Q: How can a binder suit a site where leucines and aromatic rings lie among charged side chains, and backbone groups need hydrogen-bond partners? The target is a DUF4252 domain-containing protein from Flammeovirga: MKSKLFYAIALMCSLLLFNLSAQSQTKKEKKATLKQLKTKAVKDAKKQAKSLSKQGYTEIPGDLPMAMQLENSYYAKLAQDDMGNPKFFVVFQESKGESFAAAKQSAYQLCLNELATQIGSEIIGRIKTNLSNSESLNDSGSVNEVIGSYQNNVSARLGRTTPIMLLKKVDGGMTFISMSVKYPISEAERIVKDDLRKELAKKSDLQQDEIDGLLDIR

The starting binder is a nanobody, numbered sequentially along its chain: DVQLVESGGGLVQPGGSLRLSCAASGDSFFPIIMGWYRQAPGKQRELVATISLFGITNYADSVKGRFTISRDNAKNTVYLQMNSLRPEDTAVYYCNALVAPPLGSQTYYWGQGTLVTVSS

The predicted pose of the binder on its target:
């Protein structure tokens, strides 16, 4: 009896000490990895800025230097929430036009289209997977129509976004725009869930708990 | 371009173990999230486990306590230690990575898959 209790206590203490040591080692590794990545991001941003400058790209007057814009875009890609998921969609597009305004608007629209594509695959696609894994949902045809119609229009549901990188080049009478946009994934997820909750409640026979289960995309 | 190459699949008895590996290679990139998905015949591809750049893990409920994901950032390699294997773990296992290039959109890449069969 006493020897079994002593073994149990020793095992629990050993597991606790192992877990604490593993946590400390993991934090040290995270700091070293972050330092390496920040150093790499600065180096890569400077290299890309030189390459883009050789191509004739410049920042807009009053905007951050090109290398800092590239660095900020890179940091946005590295940002993670407490669960280790990316914080932002970061999209990049190039476009051209006969004027700065035309080229900028074209690049911005291409960025919104790319955001909609990523929302379609990363958020709406998971909802579709929940739907196909639901064996007995009544009214799955109406649900598919609601989701499909929403996906075709999701870019119009996004709020205003400001580019995190905006560069221009003028060559041969044309203006070229290089643009990156970041968008919070949590905001996109909130918008999609709120919109689909309303549409499914209105246009399908699903109960509220069925809708909530469908929209639970972990 | 980035390539993901899996290894370590095979035939194993119920209760056995396997260790899958997936190495990412390419020019000017780094994986933000790496993970494993699986697809059994006639089923949808499902998440098995993911691991963030800083080591934060996520597991499907069906594999918690039996599977362990880890990564070596110096080698851009992700591992899946699969213990206490069951016949329902039989599937093609796919490596997956969310990759950030210095200039451009972040993009998912997929490996070609490695077969794991759990059978007597």
């Amino acid at each position: 009896m006493k020897s079994k209790l002593f073994y149990a206590i020793a095992l629990m203490c050993s597991l606790l000490l192992f877990n604490l040591s593993a946590q400390s080692q993991t934090k040290k590794e995270k700091k070293a990895t972050l330092k390496q990545l920040k150093t790499k991001a600065v180096k890569d941003a400077k290299k890309q800025a030189k390459s883009l400058s050789k191509q004739g790209y410049t920042e807009i007057p009053g905007d951050l230097p090109m290398a800092m814009q590239l660095e900020n875009s890179y940091y946005a890609k590295l940002a993670q929430d407490d669960m280790g998921n990316p914080k932002f969609f970061v999209v990049f597009q190039e476009s051209k036009g006969e004027s700065f305004a035309a080229a900028k608007q074209s690049a911005y629209q291409l960025c919104l289209n790319e955001l909609a594509t990523q929302i379609g695959s990363e958020i709406i696609g998971r909802i579709k997977t929940n739907l196909s894994n639901s064996e007995s949902l009544n009214d799955s045809g109406s649900v598919n129509e609601v989701i499909g119609s929403y996906q075709n229009n999701v870019s119009a549901r996004l709020g205003r976004t400001t580019p995190i990188m905006l560069l221009k080049k003028v060559d041969g009478g044309m203006t070229f725009i290089s643009m990156s946009v970041k968008y919070p994934i949590s905001e996109a997820e909130r918008i999609v869930k709120d919109d689909l909750r309303k549409e499914l409640a209105k246009k399908s026979d699903l109960q509220q708990d069925e809708i909530d289960g469908l929209l639970d995309i972990r | 371009d980035v390539q993901l190459v899996e290894s370590g699949g095979g035939l194993v008895q119920p209760g056995g173990s396997l260790r899958l590996s997936c190495a990412a290679s390419g020019d000017s990139f780094f994986p933000i999230i790496m993970g494993w998905y699986r697809q059994a015949p006639g089923k949808q591809r499902e998440l098995v486990a993911t691991i963030s750049l800083f080591g934060i893990t996520n597991y499907a409920d069906s594999v918690k306590g039996r599977f362990t994901i880890s990564r070596d950032n110096a080698k851009n390699t992700v591992y899946l230690q699969m213990n206490s294997l069951r016949p329902e773990d039989t599937a093609v296992y796919y490596c997956n990575a969310l990759v950030a290039p210095p200039l451009g959109s972040q993009t998912y890449y997929w490996g070609q898959g490695t077969l794991v069969t759990v059978s007597s």

A: It has to cover greasy surface without stranding polar groups. All structures and binding effects here are computed predictions, not experimental findings.

Q: Does the binder mutation I33T, in CDR1, push affinity up or down?

A: Neither, the predictions suggest. Ile33 rests on target Pro86, whereas the smaller threonine only grazes target Gly84 and Pro86. That packing seems dispensable. The start remains the running best.

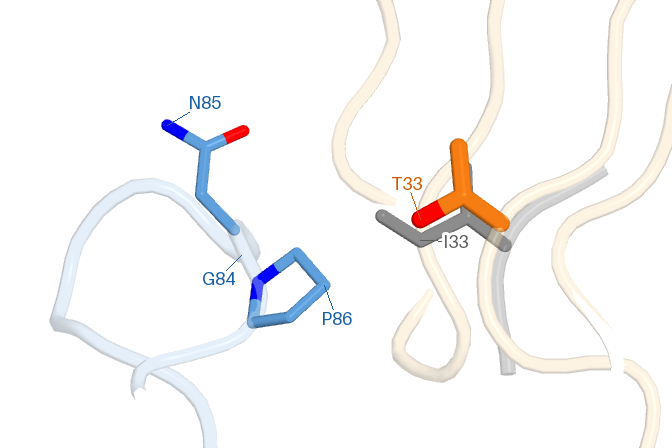
I33T beside target Gly84 and Pro86, with the old side chain gray, the new one orange and target residues blue. Only one of the repeated predictions is pictured each time, with dashes for its possible hydrogen bonds; a bond that most other predictions lack is treated as absent in the text.

Q: Do I32P in CDR1 and S52D and I56L in CDR2 together strengthen binding?

A: No, predicted binding is far weaker. Originally, Ile32 brushes the target, Ser52 hydrogen-bonds to target Gln80, and Ile56 lies against target Met83 and Gly84. The variant cannot be placed reliably, and no single mutation can be blamed.

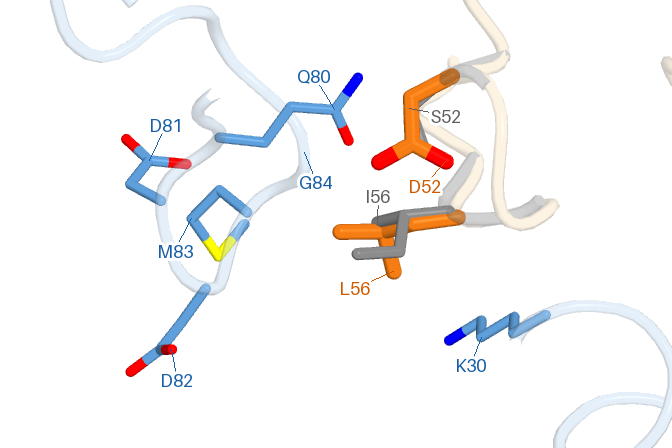
I56L and S52D, laid onto the earlier pose, near target Gln80, Met83 and Gly84.

Q: How does I56H change affinity?

A: It probably leaves it unchanged, as modelled. Histidine keeps isoleucine's contacts with target Met83 and Gly84 and adds a hydrogen bond to the backbone of target Asp82. That bond may only repay the cost of shedding water. Ile56 stays.

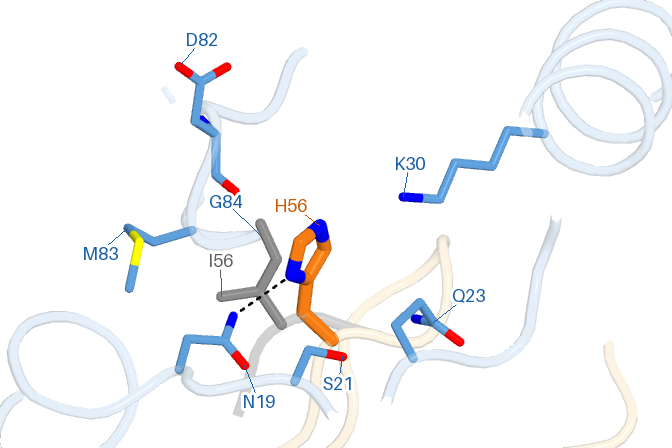
I56H beside target Asp82, Met83 and Gly84.

Q: Which way do G104F, S105Y and Q106R in CDR3 push affinity?

A: Far down, in the prediction. The original three hydrogen-bond to target Lys77 and the backbone of target Phe92 and Val90. Bulkier residues might disrupt this close approach, but there is no dependable pose to confirm it.

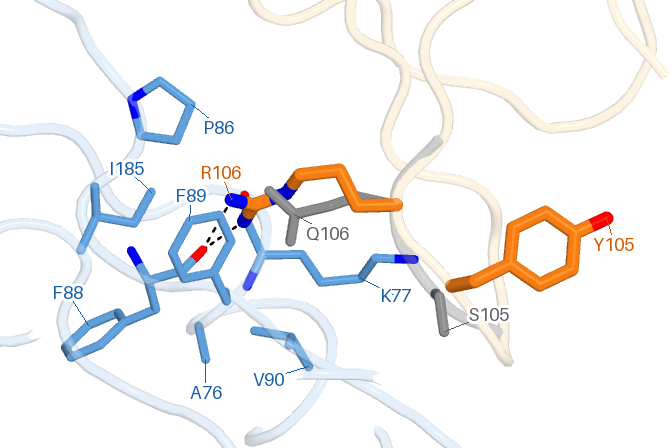
Q106R and S105Y near target Lys77, Phe88 and Val90.

Q: Do S52T, L53V and G104N give stronger binding than the running best?

A: No, computed binding weakens greatly. Before, Ser52 bonds to target Gln80, Leu53 touches target Leu37, and the Gly104 backbone bonds to target Lys77. The new arrangement is uncertain. Both variants that replace Gly104 fare badly, though neither isolates it.

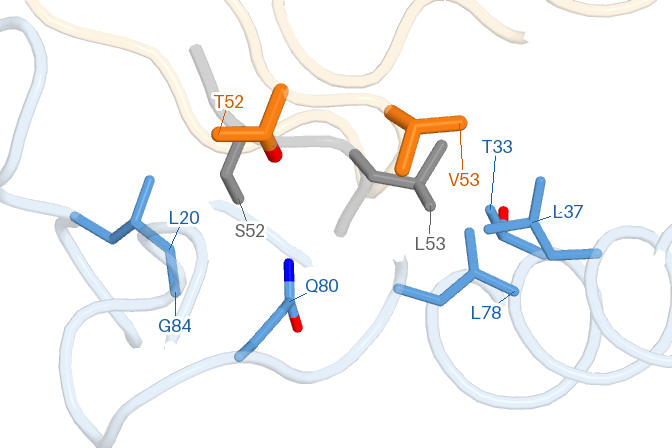
L53V and S52T near target Leu37, Gln80 and Gly84.

Q: What do I32L, F54W and P102L, one in each CDR, do to affinity?

A: Predicted affinity stays about level, so none is kept. Leu32 settles against target Lys77 and Leu78, and Trp54 covers the same residues as phenylalanine. Leu102 keeps proline's contacts and adds target Gln48 and Leu70, plus hydrogen bonds through its backbone. The extra contacts bring no net gain, perhaps because of offsetting costs.

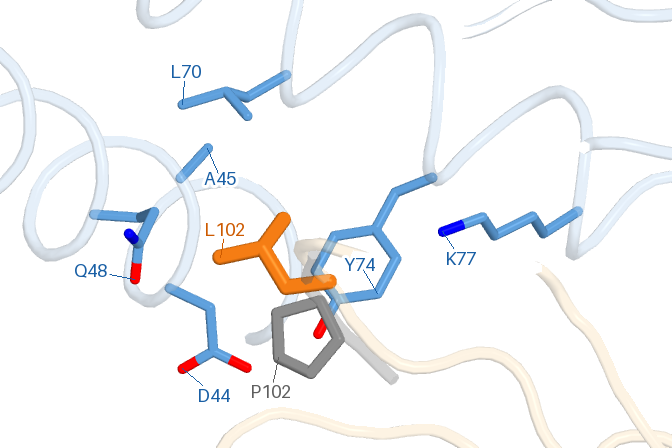
P102L among target Asp44, Gln48, Leu70 and Tyr74.

Q: Would you expect A100N, in CDR3, to move affinity up or down?

A: Down, by the prediction. Ala100 sits against target Lys77, where a larger, polar amide may not fit. That is tentative, since the variant has no trustworthy placement.

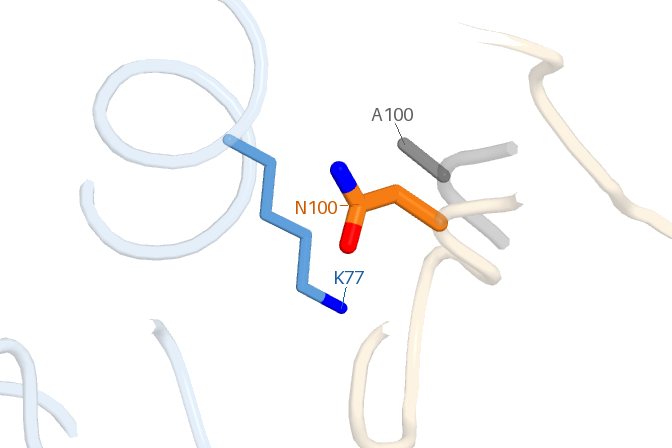
A100N beside target Lys77.

Q: Does I33N bring stronger binding?

A: Yes, predicted binding strengthens, making this the running best. Asn33 trades packing on target Pro86 for hydrogen bonds to target Gln80 and the backbone of target Gly84. Since threonine gives no gain, the amide's reach and geometry probably matter more than polarity alone. Binder Gln106 also gains backbone bonds with target Val90 and Gln118.

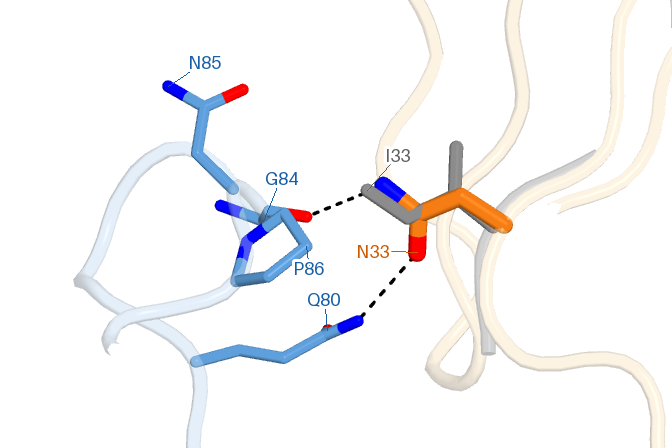
I33N beside target Gln80, Gly84 and Pro86.

Q: How does adding P102I change affinity?

A: It raises modelled affinity greatly and is carried forward. In the running best, Pro102 leans only on target Asp44. Isoleucine also reaches target Ala45, Gln48 and Tyr74, while binder Leu103 gains target Leu70. The branched side chain seems to fill space among these helical residues. Leucine's neutral result comes with two other mutations, so the two cannot be compared cleanly.

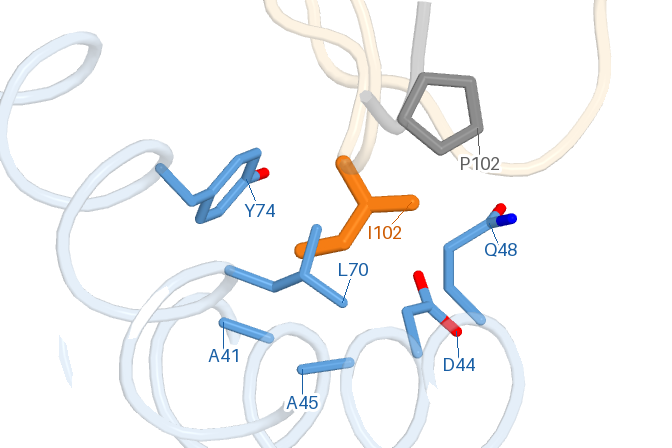
P102I among target Asp44, Ala45, Gln48 and Tyr74.

Q: Do F30I, I56V and V99I send affinity up or down?

A: Up, as predicted, and all three join the running best. In CDR1, Phe30 contacts target Leu37, while Ile30 also meets target Lys40, Tyr74 and Leu78. Nearby, binder Asp27 gains a salt bridge to target Lys47. Val56 keeps target Met83 and adds Gly84, position 99 makes no lasting contact either way, and Leu103 loses target Leu70. Better seating of CDR1 is plausible, but the credit cannot be divided.

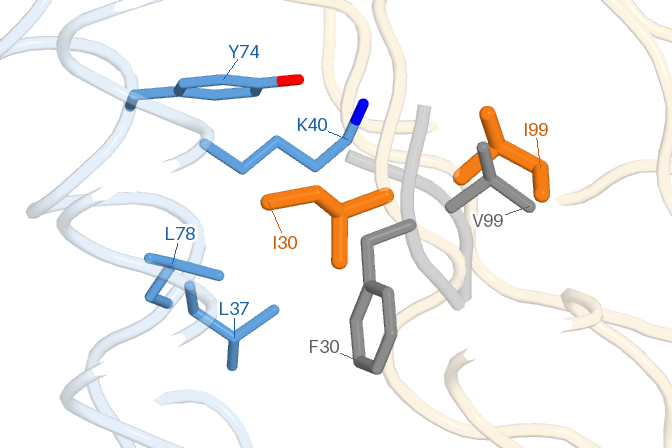
F30I and V99I, with target Leu37, Lys40, Tyr74 and Leu78.

Q: Does S105N strengthen binding?

A: No, binding is predicted to weaken. Ser105 touches target Val91 and hydrogen-bonds to target Glu114 and the Phe92 backbone. Asparagine holds only target Phe92, and binder Asn33 loses its bond to target Gly84. A small hydroxyl appears to fit better beside this strand.

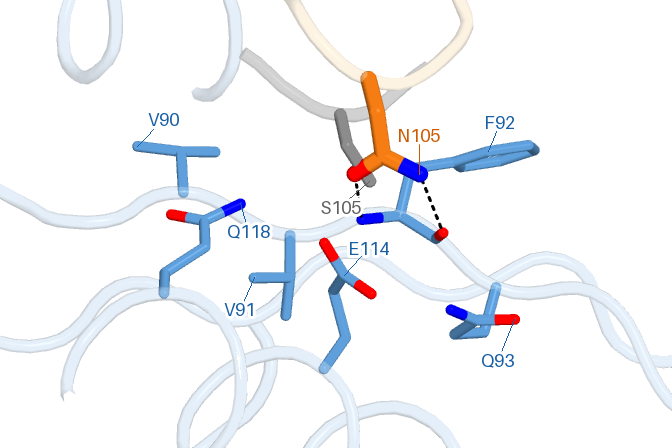
S105N beside target Val91, Phe92 and Glu114.

Q: How does I32L alone affect affinity?

A: It lowers computed affinity. Ile32 nestles against target Leu78, which leucine only skims, and the backbone of binder Phe29 loses bonds to target Lys40 and Tyr74. Leucine does pack in the earlier triple variant, so its fit probably depends on its neighbours.

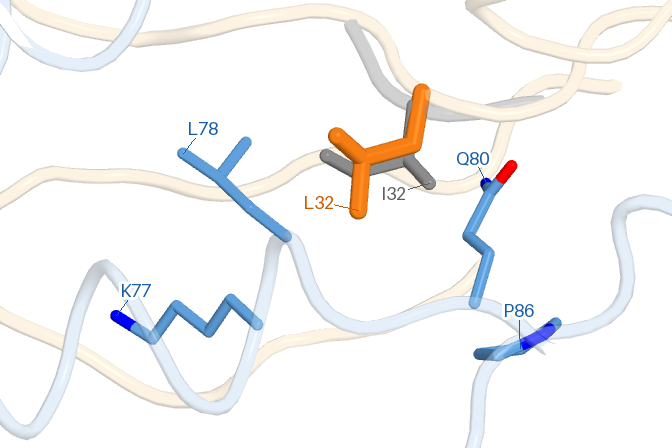
I32L near target Lys77, Leu78 and Gln80.

Q: Is affinity higher or lower with L53F?

A: Lower, in the model. Phenylalanine keeps leucine's contact with target Leu37 and adds target Thr33, so the contacts do not explain the decline.

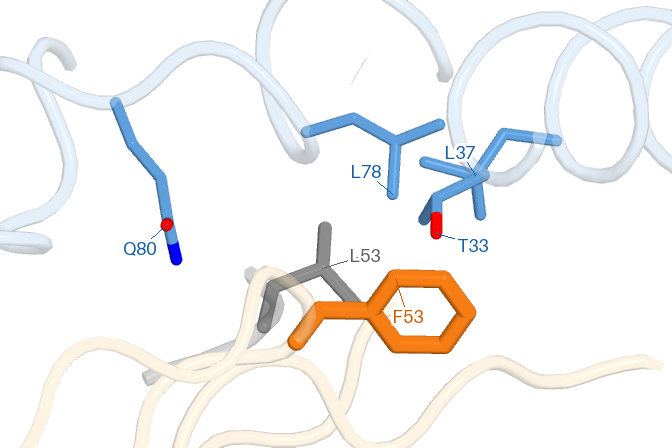
L53F beside target Thr33 and Leu37.

Q: Does L98Q, in CDR3, improve on the running best?

A: No, weaker binding is expected. Leu98 lies against target Pro86, which glutamine hardly reaches. A polar amide is probably a poorer partner for that nonpolar ring.

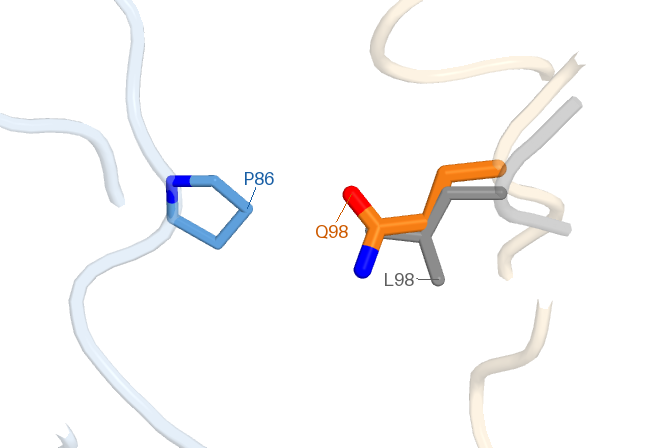
L98Q beside target Pro86.

Q: What does L103I do to affinity?

A: It lowers predicted affinity. Both isomers touch target Gln48, Leu52 and Phe92, but only leucine reaches target Met165. Several CDR1 contacts also vanish, including the salt bridge from binder Asp27. Branching nearer the backbone may shorten the reach and shift the binder.

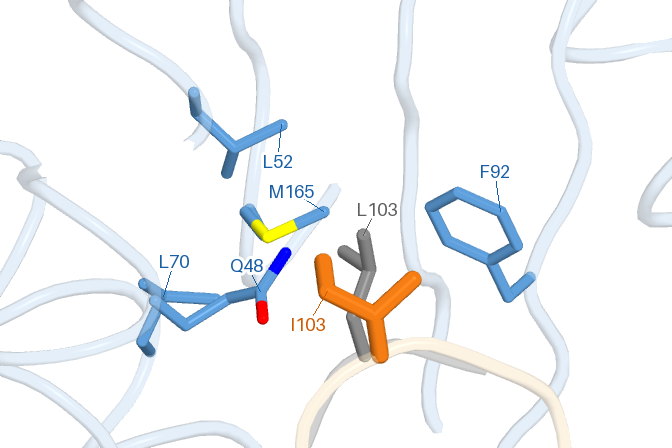
L103I among target Gln48, Leu52, Phe92 and Met165.

Q: On the present running best, does A100N push affinity up or down?

A: Far down, as computed. Alanine again contacts target Lys77, and the variant again lacks a reliable pose. Losses in two backgrounds suggest there is little room here.

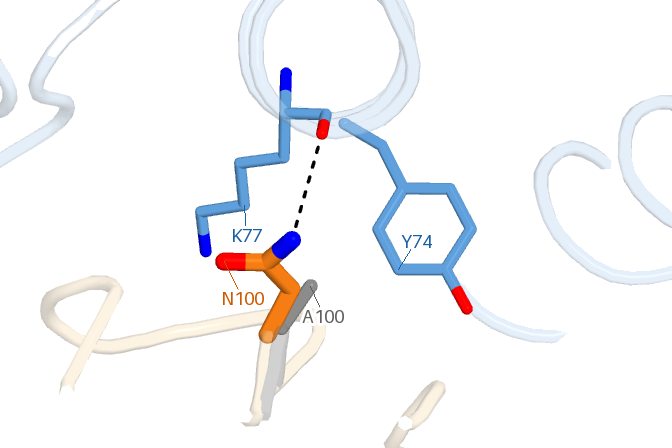
A100N near target Tyr74 and Lys77.

Q: Which design is best overall?

A: The one carrying F30I, I33N, I56V, V99I and P102I. It is predicted to bind far better than the start, with a confidently modelled interface: DVQLVESGGGLVQPGGSLRLSCAASGDSFIPINMGWYRQAPGKQRELVATISLFGVTNYADSVKGRFTISRDNAKNTVYLQMNSLRPEDTAVYYCNALIAPILGSQTYYWGQGTLVTVSS

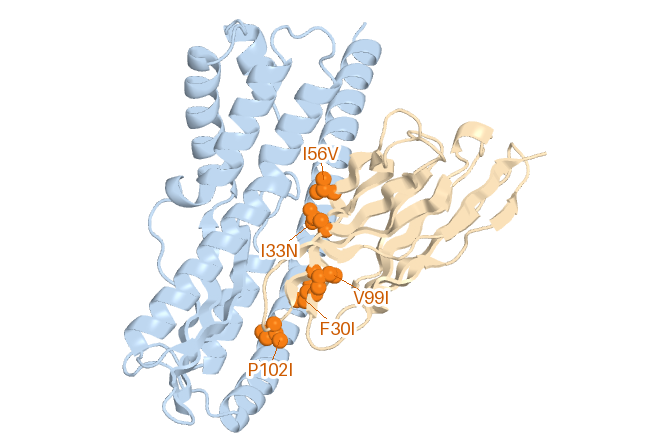
The final complex, with the target pale blue, the binder pale orange and side chains that differ from the start as orange spheres.

Q: What does this target want from a binder?

A: The predictions favor aliphatic side chains of particular shapes against its helices and adjoining strands. Binder Ile102 gives the largest isolated gain, and Leu103, Ile32 and Leu53 each beat a substitute tried alone. Ile30 fits the pattern, though its evidence is shared with two other mutations.

Along the target loop from Gln80 to Pro86, they favor a hydrogen-bonding amide at binder position 33 and nonpolar leucine at 98, while 56 is more tolerant. Near target Lys77 and the strand from Val90 to Phe92, they favor small binder residues: Ala100, Ser105 and, less certainly, Gly104.

They argue against enlarging those small residues, putting glutamine at 98 or phenylalanine at 53, and treating leucine and isoleucine as interchangeable.